Mutating a nanobody against an AraC-type DNA-binding protein

The target is an AraC-type DNA-binding protein from Pedobacter africanus.

Target sequence: MENYIPPDWKMMNRLQELIEGNFREKHDLQFYCGALGITIRRLNKVTRFYFKKTLYELLQDRIHKEAVFLLSETTMTAKEICYELGVCDPAHFTRSFTLMEGVTPSEFRNVRRKLINNAVST

Starting nanobody, numbered sequentially rather than by an antibody scheme: QVQLQESGGGLVQAGGSLRLSCAASGSISDLDTLGWYRQAPGKQRELVAVIEGSTTAYADSVKGRFTISRDNAKNTVYLQMDSLRPEDTAVYYCNAKRFDLGYYRYWGQGTQVTVSS

In silico complex, binder last:
Amino acid sequence: MENYIPPDWKMMNRLQELIEGNFREKHDLQFYCGALGITIRRLNKVTRFYFKKTLYELLQDRIHKEAVFLLSETTMTAKEICYELGVCDPAHFTRSFTLMEGVTPSEFRNVRRKLINNAVST
Amino acid sequence: QVQLQESGGGLVQAGGSLRLSCAASGSISDLDTLGWYRQAPGKQRELVAVIEGSTTAYADSVKGRFTISRDNAKNTVYLQMDSLRPEDTAVYYCNAKRFDLGYYRYWGQGTQVTVSS
Repeated sequence: MENYIPPDWKMMNRLQELIEGNFREKHDLQFYCGALGITIRRLNKVTRFYFKKTLYELLQDRIHKEAVFLLSETTMTAKEICYELGVCDPAHFTRSFTLMEGVTPSEFRNVRRKLINNAVST
Repeated sequence: QVQLQESGGGLVQAGGSLRLSCAASGSISDLDTLGWYRQAPGKQRELVAVIEGSTTAYADSVKGRFTISRDNAKNTVYLQMDSLRPEDTAVYYCNAKRFDLGYYRYWGQGTQVTVSS
């Protein structure tokens, strides 16, 4: 059995489903580890192999993807988005978003709304 | 893993034109968003232009003067800059994004554009 180790891609599909269904409310990494029946150390080994990221990073990325969506598709303030996603205070959200996107949430929204409007018009 | 390399920057007189290129080491057809950013000394970085599929958008400060485009066969993103002004002087960065389970962002190293009067 040591010469054959089955792929962990079924576990990664299950992880993806867990993140998608829970990212707004379940920020504790032990929730995901418990649901998969695996330690965080072993889970991070698998996620780094498949995604080059830890569980924490994948969860934060999904939360960030939702922040991008809400900035693009709604008029929600940074404060409202922060609380919708169960994340830290609005000032921390703004700093983290700016580090990830290279521009402030305000600037990001301004250009993204133009992109969305142009897709509908054309 | 995508690597981005900008080229085409330099010194140009006001009213002139410059074309920036951003060559990617992998297929850009797999990338969700491609864009150009710029940062002048002492200023915040700003998003200049973005393309998703065939749809484009621009910052108000460059609309009508700049055009973003892509050539998927050459894995290259372009920024055509016309009617250049001294306030367009900045380092210009190519950026690409892919949303999957993870969020993958790729930045070029930047190319200097200097517009003299």

All structures and binding outcomes here are computed predictions, untested by experiment.

The binder's Leu101, in CDR3, rests against the target's Gln16, Phe51 and Leu58. After L101F, is the nanobody predicted to bind more or less avidly?

Result: More avidly, it seems, and L101F is kept. Phenylalanine retains those contacts, reaches target Leu15 and Ile19, and gains a backbone hydrogen bond to Lys65. The benefit may come from a better-seated backbone rather than from bulk itself.

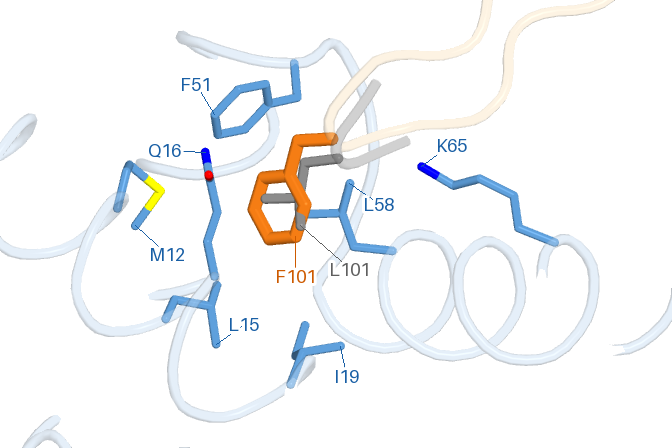
L101F, with the old side chain gray, the new one orange, and target residues including Leu15, Ile19, Phe51 and Lys65 blue. Only one of the repeated predictions is pictured each time, with dashes for its possible hydrogen bonds; some don't hold up in repeat predictions, and the text doesn't count them.

In CDR2, Glu52 forms a salt bridge with target Arg112 and touches Leu115. Does E52Q compromise predicted binding relative to the best design so far?

Result: Yes, it does, so glutamate stays. Glutamine hydrogen-bonds to Arg112 but loses the Leu115 contact, and a neutral amide is probably a poor substitute for a charge pair.

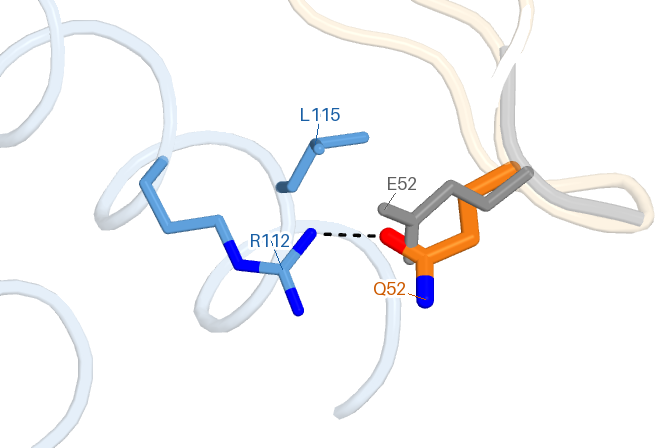
E52Q beside target Arg112 and Leu115.

Tyr103 in CDR3 lies against target Asp61, His64, Met100 and Glu101. It hydrogen-bonds to Glu101 and, through its backbone, to Lys53 and Asp61. Where does the Y103M variant stand in predicted binding?

Result: Far behind the best design so far. Methionine keeps the backbone bonds and touches target Lys65, but loses Met100 and Glu101, while binder Phe99 leaves Lys65. The missing ring and hydroxyl are the likely cause.

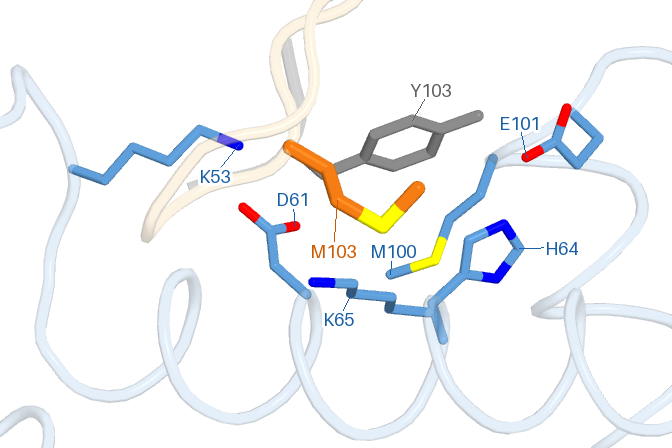
Y103M among target Asp61, His64, Met100 and Glu101.

Thr55 in CDR2 touches the target's helical Leu115, Asn118 and Ala119. Does T55W render the binder less effective in the model?

Result: No, about equally effective, and it is not kept. Tryptophan meets target Arg112 and Lys114 instead. Binder Val50 and Glu52 lose Leu115 and Thr56 loses its bond to Asn118, while binder Arg105 gains one to the backbone of target Leu99. These changes may cancel out.

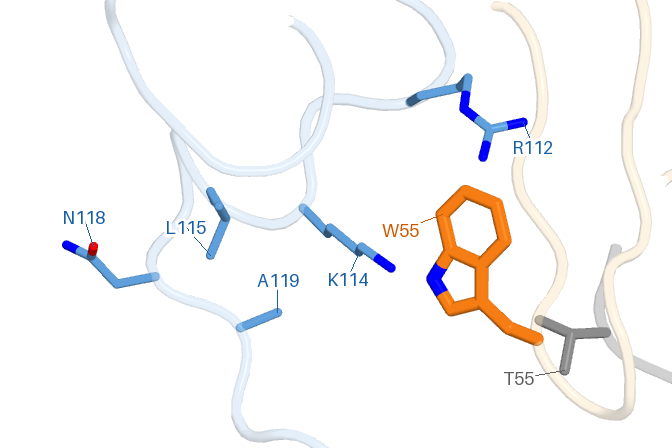
T55W with target Arg112, Lys114, Leu115, Asn118 and Ala119.

Lys97 in CDR3 makes a salt bridge with target Glu101. Does K97H strengthen predicted binding?

Result: No, modelled binding gets weaker. Histidine makes no lasting target contact, probably because it is too short and too seldom charged to replace lysine.

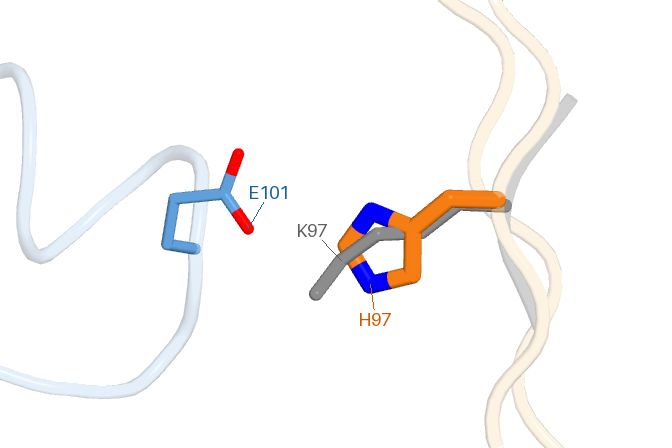
K97H near target Glu101.

Binder Tyr103 sits against two target acids, Asp61 and Glu101. Compared with the best design so far, does Y103D improve predicted binding?

Result: No, it declines sharply. The variant cannot be placed reliably on the target, so its contacts are unknown. Repulsion between the acids is a plausible cause.

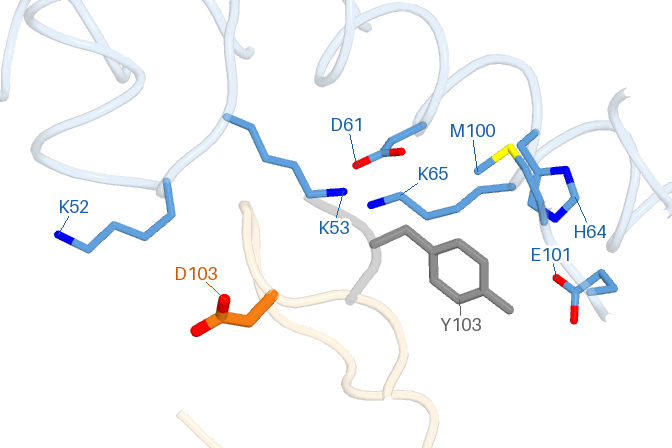
Y103D laid onto the earlier design's pose, near target Asp61, His64 and Glu101.

The binder's Gly102, in CDR3, only grazes target Lys53, Leu58, Asp61 and Lys65. After G102V, is binding expected to be more or less avid?

Result: Less avid, it seems. Valine contacts target Phe51, Lys53 and Leu58, but binder Phe101 loses Leu15, and binder Tyr37 and Tyr104 lose hydrogen bonds to the target backbone. The loop may need glycine's small size or flexibility.

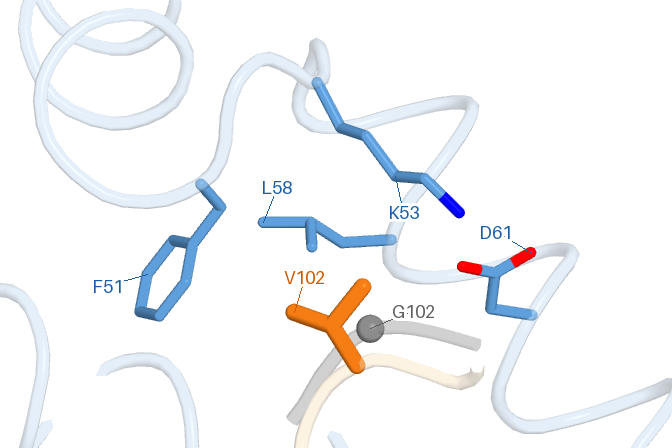
G102V with target Phe51, Lys53, Leu58 and Asp61.

Binder Tyr103 reaches from target Asp61 and His64 across to Met100 and Glu101. Does Y103N compromise predicted binding?

Result: Yes, severely. Asparagine holds only target Lys53 and Asp61. Binder Gly102 gains a backbone bond to Lys53, but its neighbors Phe99, Phe101 and Tyr104 each lose a contact. A short polar group apparently cannot span this site.

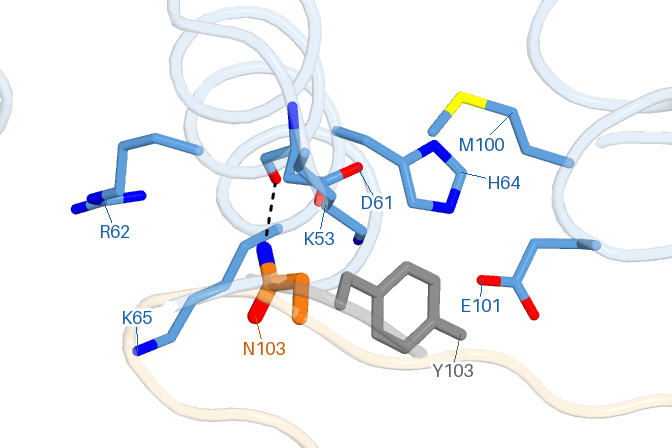
Y103N among target Lys53, Asp61, His64 and Glu101.

Phe99 in CDR3 leans on target Lys65. Where does the F99I variant stand relative to the best design so far?

Result: Ahead in predicted binding, so F99I joins L101F. Isoleucine touches the same lysine, and the contacts do not explain the gain.

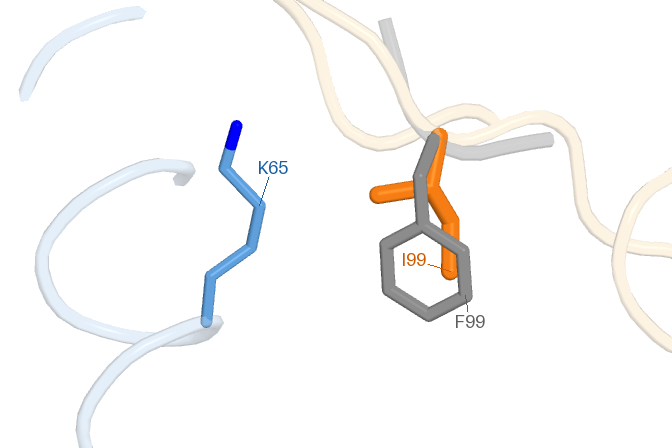
F99I beside target Lys65.

Binder Thr55 still lies along target Leu115, Asn118 and Ala119. Does T55V make the nanobody less effective at binding in the model?

Result: No, about equally effective, and threonine stays. The similarly shaped valine keeps all three contacts, suggesting that the hydroxyl is dispensable. Elsewhere, framework Arg45 loses touch with target Gly102.

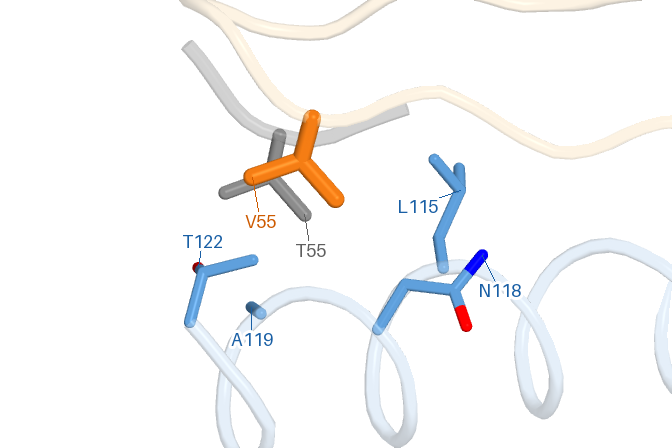
T55V against target Leu115, Asn118 and Ala119.

Thr56 in CDR2 hydrogen-bonds through its backbone to target Asn118. Does T56D strengthen predicted binding?

Result: No, it stays about the same, and the mutation is set aside. The bond survives, presumably because it does not rely on the side chain, though framework Trp107 loses contact with target Gly102.

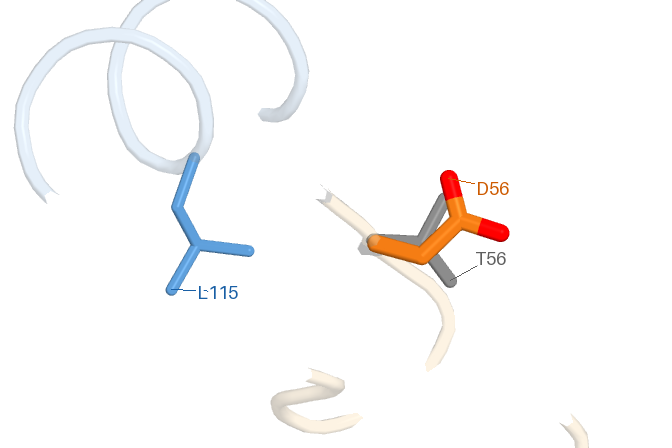
T56D near target Leu115.

Binder Tyr103 now contacts target Asp61, His64, Lys65 and Glu101, with its hydrogen bonds intact. Compared with the best design so far, does Y103H improve predicted binding?

Result: No, it falls steeply, and no dependable binding arrangement emerges. An aromatic ring alone seems insufficient, perhaps because histidine lacks tyrosine's reach to Glu101.

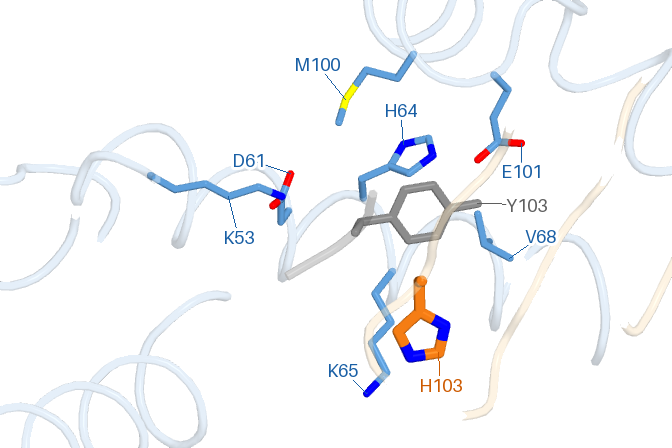
Y103H with target Asp61, His64, Lys65 and Glu101.

Arg105 in CDR3 hydrogen-bonds to the backbone of target Leu99 and Met100 and rests on Met100. After R105I, is the nanobody predicted to bind more or less avidly?

Result: More avidly, it seems, and R105I is carried forward. Isoleucine gives up both bonds but stays against Met100. A compact nonpolar group may suit that methionine better than a flexible, charged one.

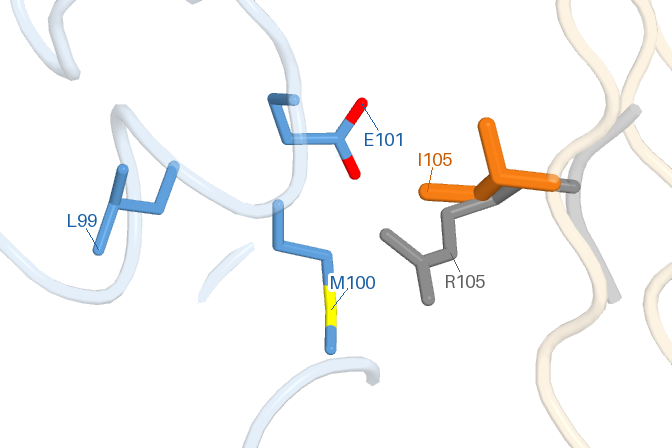
R105I beside target Leu99, Met100 and Glu101.

Binder Phe101 touches target Leu15, Gln16, Ile19, Phe51 and Leu58, with a backbone bond to Lys65. Does F101V compromise predicted binding?

Result: No, it roughly matches the best design so far, which keeps phenylalanine. Valine retains only Gln16, Phe51 and the Lys65 bond, suggesting that the ring's wider contacts are not essential in this design.

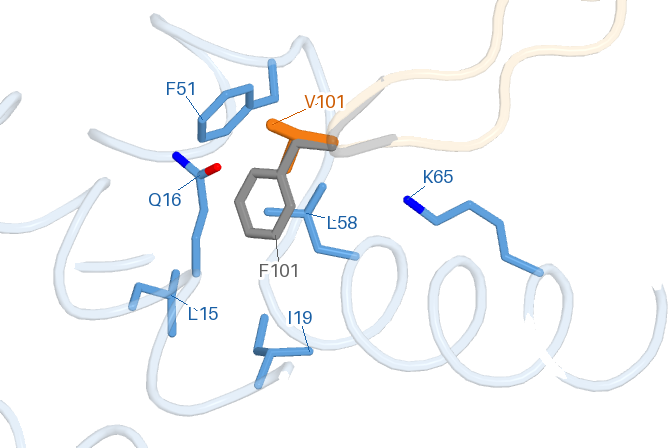
F101V among target Leu15, Gln16, Ile19, Phe51 and Lys65.

Binder Tyr103 now touches target Asp61, His64, Lys65 and Met100 while hydrogen-bonding to Glu101. Where does the Y103R variant stand in predicted binding?

Result: Behind the best design so far. Arginine keeps Asp61 and His64 and forms a salt bridge with Glu101, which may explain why it costs less than the earlier replacements. However, it loses Met100 and Lys65, and binder Ile99, Asp100 and Phe101 also let go of that lysine.

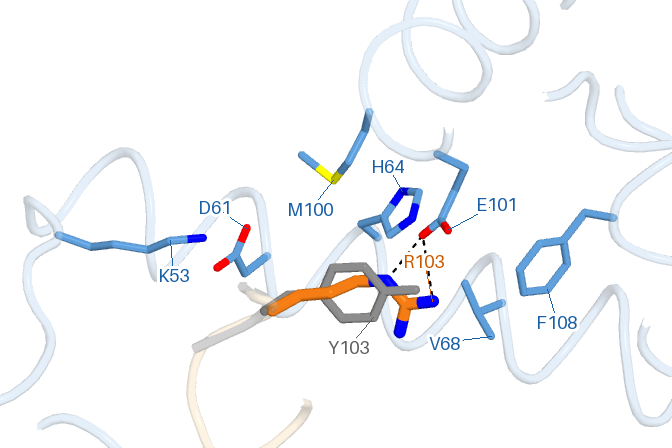
Y103R among target Asp61, His64, Met100 and Glu101.

Binder Glu52 still pairs with target Arg112 and touches Leu115. Does E52F render the binder less effective in the model?

Result: Yes, less effective. Phenylalanine keeps the Leu115 contact but, like glutamine, loses the salt bridge, again pointing to the value of a negative charge.

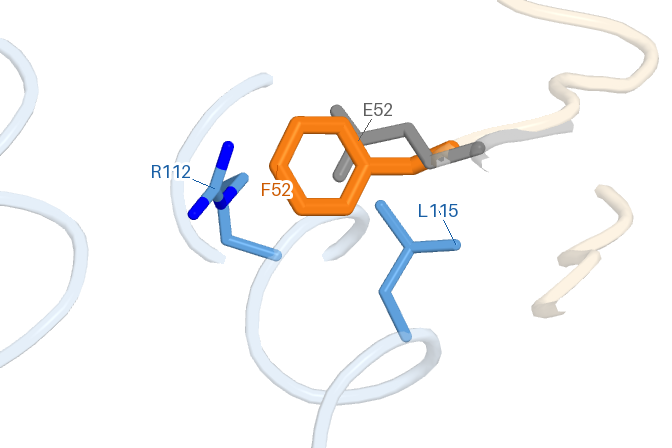
E52F beside target Arg112 and Leu115.

The best design overall is F99I+L101F+R105I, with a confidently modelled interface and far better predicted binding than the start.

Final sequence: QVQLQESGGGLVQAGGSLRLSCAASGSISDLDTLGWYRQAPGKQRELVAVIEGSTTAYADSVKGRFTISRDNAKNTVYLQMDSLRPEDTAVYYCNAKRIDFGYYIYWGQGTQVTVSS

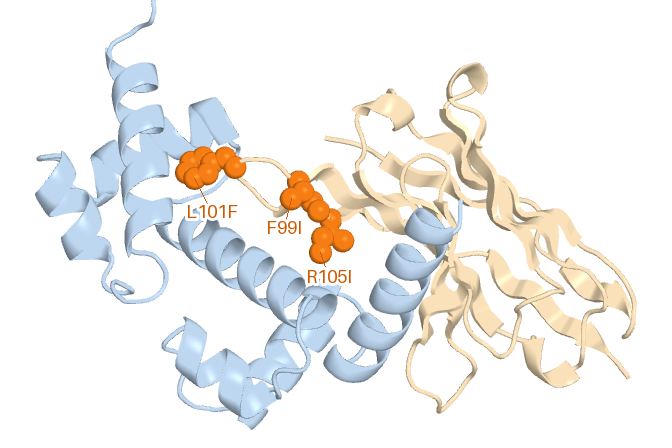
The final complex, with the target pale blue, the binder pale orange and the side chains of F99I+L101F+R105I as orange spheres.

What does this target want from a binder? The predictions favor a CDR3 built around Tyr103, whose ring lies against target Asp61 and His64 and whose hydroxyl reaches Glu101. Around it they favor glycine at binder position 102, isoleucine at 99 and 105, and phenylalanine or valine at 101, with a backbone bond to target Lys65. They also favor two salt bridges, binder Lys97 with target Glu101 and binder Glu52 with target Arg112.

Binder positions 55 and 56 tolerate the mutations tried without any predicted gain. The changes to avoid, by these predictions, are removing either charge pair, crowding position 102 and, above all, replacing Tyr103.